# Designing a minibinder for MraZ

The target is the transcriptional regulator MraZ from Coprothermobacter.

Target sequence: MGTMDVLTGEYEYTLDSKSRFLMPAEFRAYLGDPMYFVRGFENCIYVYSEEKWQKMAEDIRNLPWSSDAARWVKRIWFSSSLKVRTDPQGRVLIPQVYREHVLKSGKVVVLGCFDYVEIWDEERWRTEASEKIGLLSQFLQEANQ

Starting binder: DEPFPLSEEEKREALRILERAARKMPGKARRVAEFVVERAKRTGSSNDFFLALFVVAMLEAKQ

All structures and effects described here come from prediction rather than measurement, and real binding may differ.

## Design 1

Q: Does p.Glu2His help or hurt?

A: It is predicted to hurt badly. The binder's loop residue Glu2 only grazes target Asn43 and His101, whereas histidine rests against Asn43 and hydrogen-bonds to target Arg39. Losses elsewhere, including binder Glu13 against target Trp72, may offset this, but the cause is unclear.

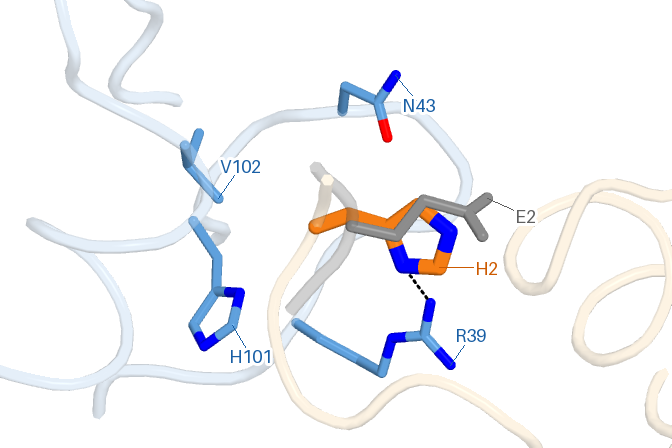
Binder p.Glu2His (old side chain gray, new orange) with target Arg39, Asn43 and His101 (blue). Throughout, dashed lines are the polar contacts of just the one model drawn; only those that persist from model to model count as bonds in the text.

## Design 2

Q: How does p.Pro3Lys stack up against the current lead, still the starting binder?

A: Far behind it in predicted binding. Lysine keeps target His101 and adds a backbone hydrogen bond there, but trades target Tyr98 for Val97. Proline restricts the backbone, so replacing it may loosen this binder loop.

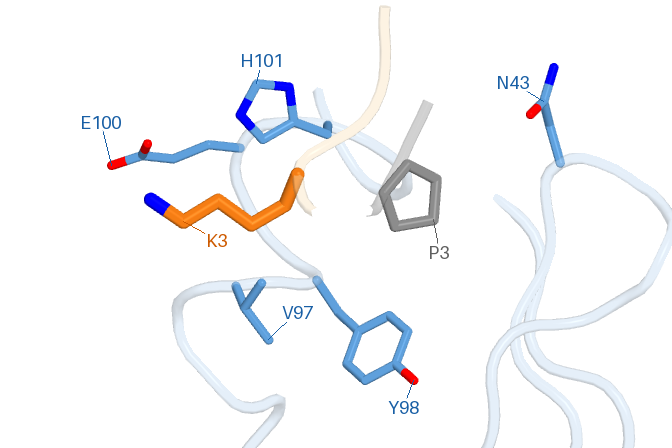
p.Pro3Lys with target Val97, Tyr98 and His101.

## Design 3

Q: Is p.Glu2Asp/p.Glu60Leu a gain or a loss for binding, in your view?

A: Seemingly a large loss, as modelled. Binder Asp2 gains a salt bridge to target Arg39, but in the binder's third helix, Leu60 cannot make glutamate's side-chain hydrogen bond to target Ser67. Either mutation could be responsible.

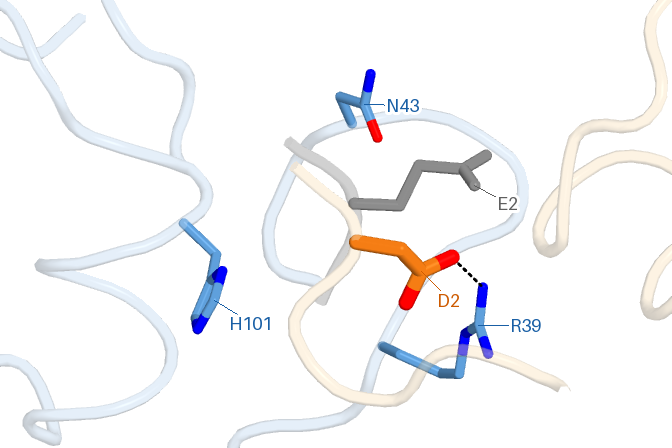
p.Glu2Asp with target Arg39, Asn43 and His101.

## Design 4

Q: Can you tell me whether p.Ser46Glu improves or worsens binding?

A: It is expected to worsen it greatly. In the binder's third helix, a serine that skims target Arg39 becomes a glutamate that forms a salt bridge with it. Neighbouring binder Asn47 loses its hydrogen bond to target Asn43, so the new pairing may disturb a better arrangement.

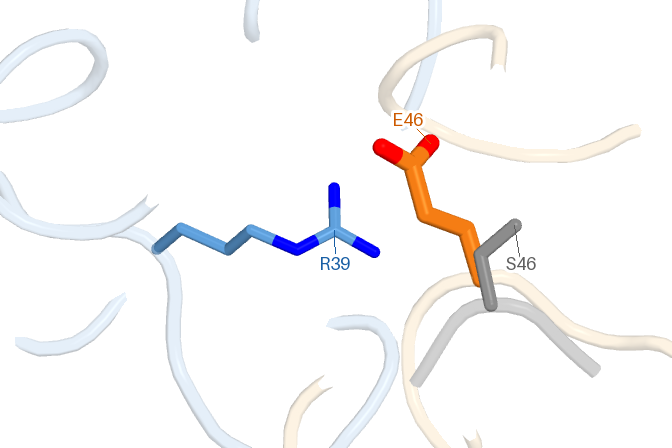
p.Ser46Glu with target Arg39.

## Design 5

Q: Does p.Phe54Met/p.Glu60Lys show enhanced affinity over the current lead?

A: No, predicted affinity is sharply diminished. Originally, binder Phe54 nestles against hydrophobic target Phe41, Ile60 and Val73, and binder Glu60 hydrogen-bonds to target Ser67. The variant cannot be placed reliably, so the effects of removing the ring and reversing the charge remain unresolved.

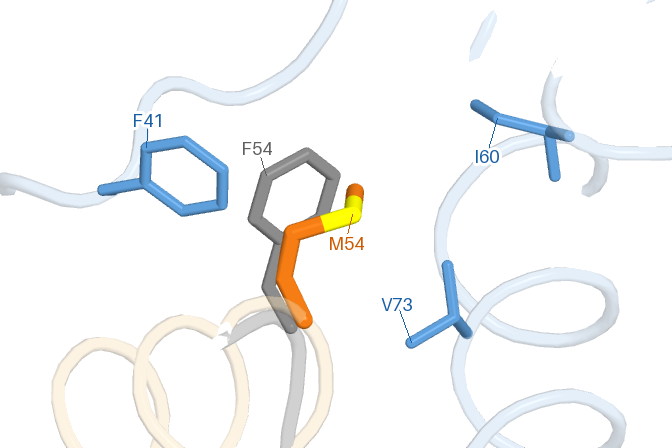
p.Phe54Met with target Phe41, Ile60 and Val73.

## Design 6

Q: What's the effect of p.Phe4Tyr/p.Ser46Met on binding?

A: Negative, by prediction. Binder Met46 reaches target Arg39 and Ile76. In the binder's loop, Tyr4 keeps target Ser80 and Val97 and adds Ser79, but gives up Tyr98 and Arg39, including a backbone hydrogen bond to the latter. The exchange may be unfavorable, though neither mutation is isolated.

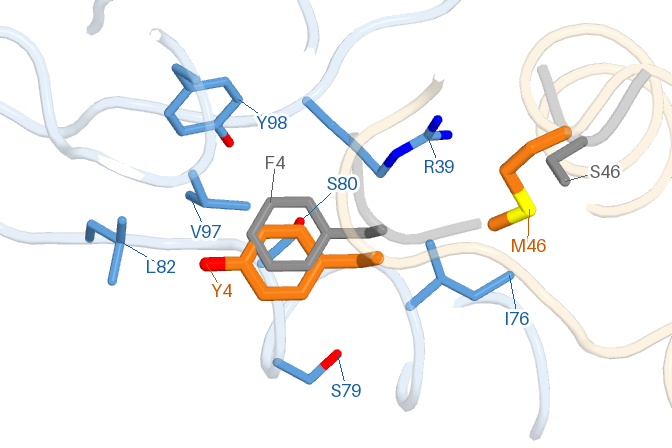
p.Phe4Tyr/p.Ser46Met with target Arg39, Ile76, Ser79, Ser80, Val97 and Tyr98.

## Design 7

Q: Does p.Ala61Trp help or hurt?

A: It hurts, according to the prediction. Near the end of the binder's third helix, alanine touches target Pro64, and tryptophan touches both Pro64 and Leu63. The added contact does not explain the decline; perhaps this target loop accommodates bulk poorly.

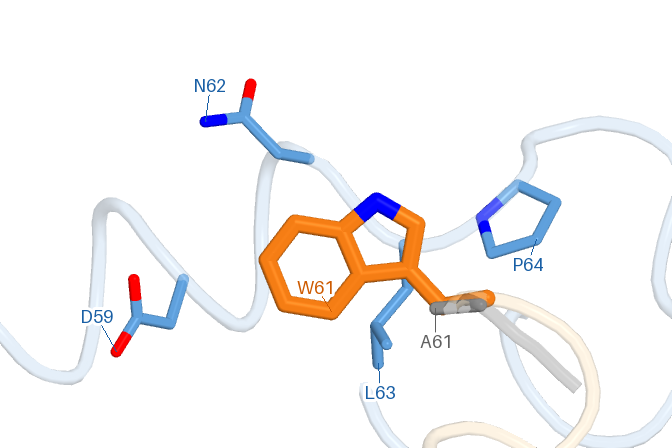
p.Ala61Trp with target Leu63 and Pro64.

## Design 8

Q: How does p.Phe4Lys compare with the current lead on binding?

A: It is predicted to fall behind. Like tyrosine, lysine keeps target Ser80 and Val97 while leaving Arg39 and Tyr98. It hydrogen-bonds to the backbone of target Ser79, which apparently does not make up for the lost contacts.

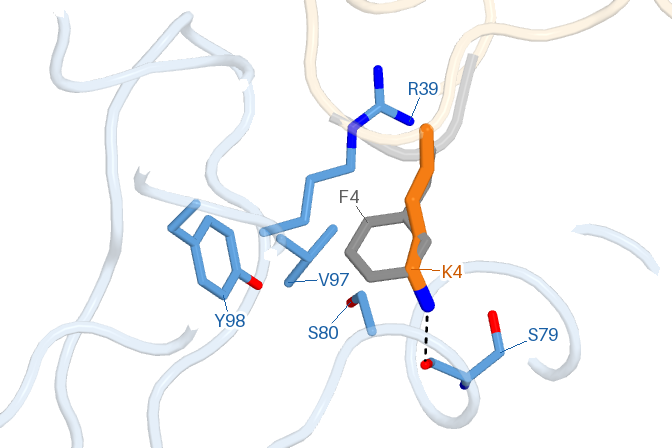
p.Phe4Lys with target Arg39, Ser79, Ser80, Val97 and Tyr98.

## Design 9

Q: Would you call p.Pro3Trp a gain or a loss?

A: Seemingly a loss in computed binding. Tryptophan retains target Tyr98 and His101 and adds Val102 and Arg39, with a backbone hydrogen bond to the latter. However, binder Phe4 loses target Val97 and Tyr98. As with lysine, the loop may miss proline's constraint.

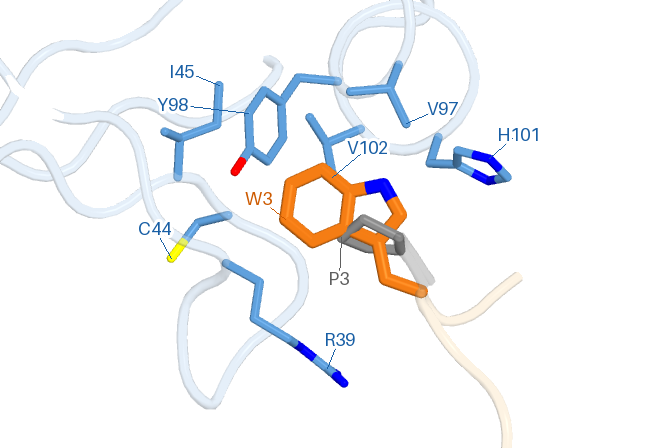
p.Pro3Trp with target Arg39, Tyr98, His101 and Val102.

## Design 10

Q: Does p.Arg31Pro/p.Phe35Leu improve or worsen binding?

A: Neither; the prediction looks neutral, and the current lead stays. In the binder's second helix, Arg31 hydrogen-bonds to the backbone of target Gln145, and Phe35 lies against target Gln138 and Phe139. Neither replacement keeps a steady contact, suggesting that these interactions contribute little.

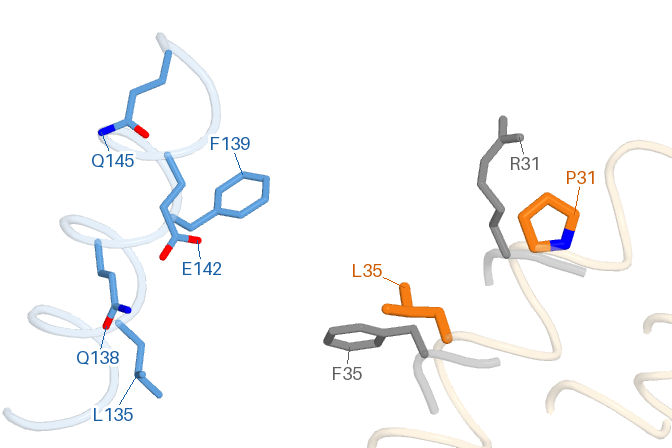
p.Arg31Pro/p.Phe35Leu with target Gln138, Phe139 and Gln145.

## Design 11

Q: Is affinity enhanced in the p.Glu10Lys/p.Phe50Met variant?

A: No, it is expected to be much diminished. Lys10, in the binder's first helix, still meets target Trp72. In the third helix, Met50 keeps target Arg39 and Ile76 but loses Phe41, Val73 and Trp77. A flexible chain probably fills this hydrophobic pocket less well than a ring, although the charge reversal could also matter.

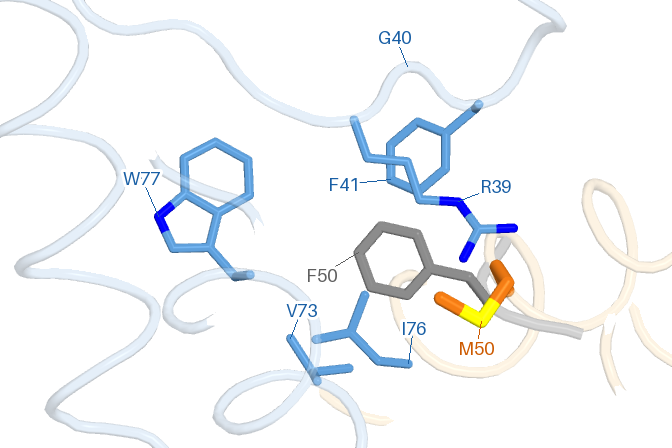
p.Phe50Met with target Arg39, Phe41, Val73, Ile76 and Trp77.

## Design 12

Q: What does p.Phe50Trp do for binding?

A: The predicted effect is positive, and this becomes the current lead. Tryptophan meets the same target residues as phenylalanine: Arg39, Phe41, Val73, Ile76 and Trp77. Its broader ring system plausibly fills the pocket better. Binder Asp1 loses its backbone hydrogen bond to target His101, as in many earlier designs, so that bond seems dispensable.

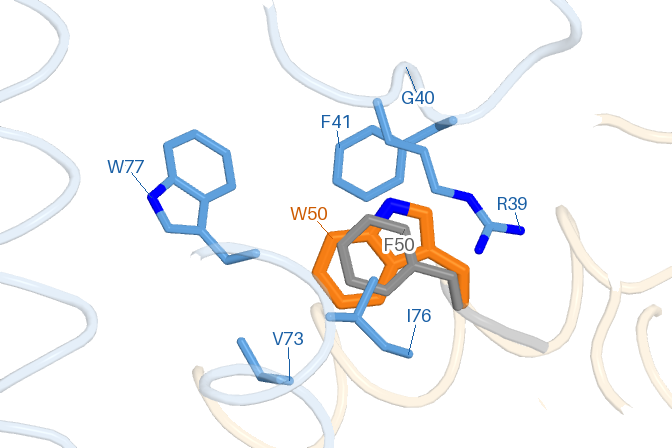
p.Phe50Trp with target Arg39, Phe41, Val73, Ile76 and Trp77.

## Design 13

Q: With Trp50 carried forward, does p.Ile17His help or hurt?

A: It hurts severely in the prediction. Ile17, in the binder's first helix, sits against target Asp68, Ala69 and Trp72. Histidine keeps only Asp68, hydrogen-bonding to it, and binder Glu13 also loses Trp72. Nonpolar coverage appears to matter more here than a polar bond.

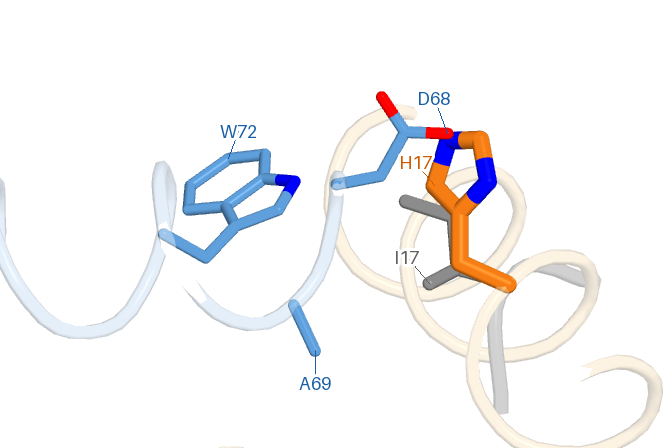
p.Ile17His with target Asp68, Ala69 and Trp72.

## Design 14

Q: How does p.Phe4Ser/p.Leu6Trp stack up against the current lead?

A: Ahead of it in modelled binding, so both mutations join Trp50 in the current lead. Binder Ser4 leaves target Arg39, Val97 and Tyr98 and hydrogen-bonds to target Glu100 through both backbone and side chain. In the same loop, Trp6 keeps leucine's contact with target Trp72 and adds Ile76, while binder Ala14 replaces Glu10 against Trp72. The new polar anchor, the broader hydrophobic cover or both could explain the gain.

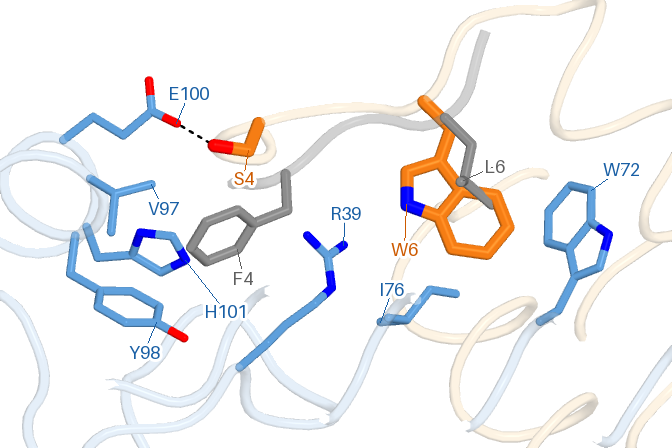
p.Phe4Ser/p.Leu6Trp with target Arg39, Trp72, Ile76, Val97, Tyr98 and Glu100.

## Design 15

Q: In your view, is p.Glu13Asn/p.Ala61Gly a gain or a loss?

A: Seemingly a heavy loss in predicted binding. The shorter binder Asn13 loses glutamate's contact with target Trp72, as do binder Trp6 and Ala14. Binder Gly61, like alanine in the current lead, only brushes target Leu63 and Pro64. Uncovering Trp72 is a plausible cause, though glycine may also destabilize the helix.

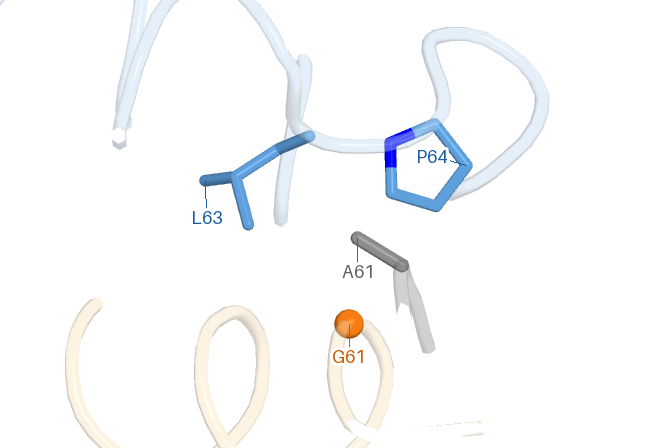
p.Ala61Gly with target Leu63 and Pro64.

## Design 16

Q: Can you tell me whether p.Asn47Lys/p.Trp50Gln improves or worsens binding?

A: It is computed to worsen it drastically. In the current lead, binder Asn47 hydrogen-bonds to target Arg39 and Asn43, and Trp50 occupies the hydrophobic pocket. The variant has no dependable modelled position. Lysine might be repelled by Arg39, and polar glutamine might suit the pocket poorly, but their effects cannot be separated.

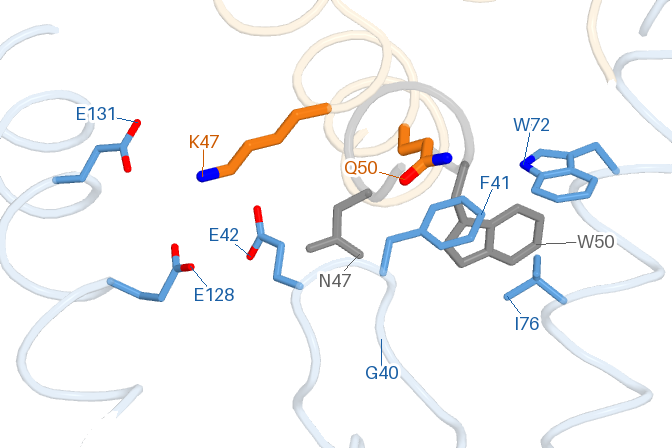
p.Asn47Lys/p.Trp50Gln with target Phe41, Glu42, Trp72 and Ile76.

## What this target wants

The best overall is design 14, carrying p.Phe4Ser/p.Leu6Trp/p.Phe50Trp. It is predicted to bind far better than the starting binder, with a confidently modelled interface.

Final binder: DEPSPWSEEEKREALRILERAARKMPGKARRVAEFVVERAKRTGSSNDFWLALFVVAMLEAKQ

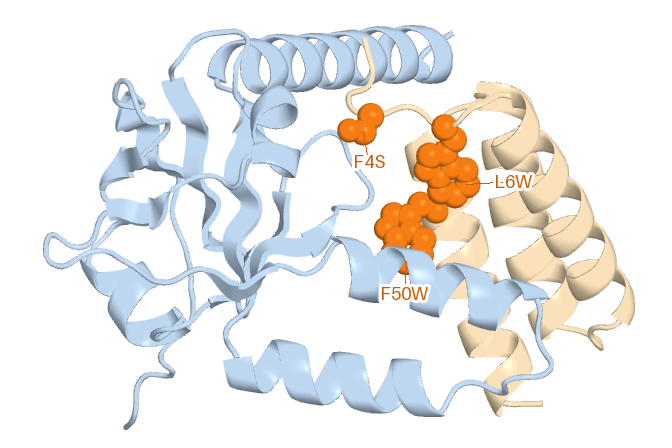
The final complex, with the target pale blue, the binder pale orange and the changed side chains as orange spheres.

The predictions favor a hydrophobic face on the binder's third helix. Position 50 does best with a large aromatic, tryptophan, against target Phe41, Val73, Ile76 and Trp77. Binder Leu51, Leu53, Phe54, Ala57 and Met58 extend that face, flanked by hydrogen bonds from Asn47 to target Arg39 and Asn43 and from Glu60 to target Ser67. None of these supporting residues was tested alone.

They also favor covering target Trp72 with binder Trp6, Glu13, Ala14 and nonpolar Ile17, beside a salt bridge from binder Arg20 to target Asp68. In the binder's opening loop, they favor keeping Pro3 and, together with Trp6, a small polar Ser4 bonded to target Glu100. The contacts of binder positions 31 and 35 appear expendable.

The predictions discourage lysine at binder position 4, bulk at 61, histidine at 17 and giving up the aromatic ring at 50, although that last change was only tried in pairs. New side-chain bonds to target Arg39 from binder positions 2 or 46 consistently accompany much weaker predicted binding, so an extra polar contact is no guarantee of a better design.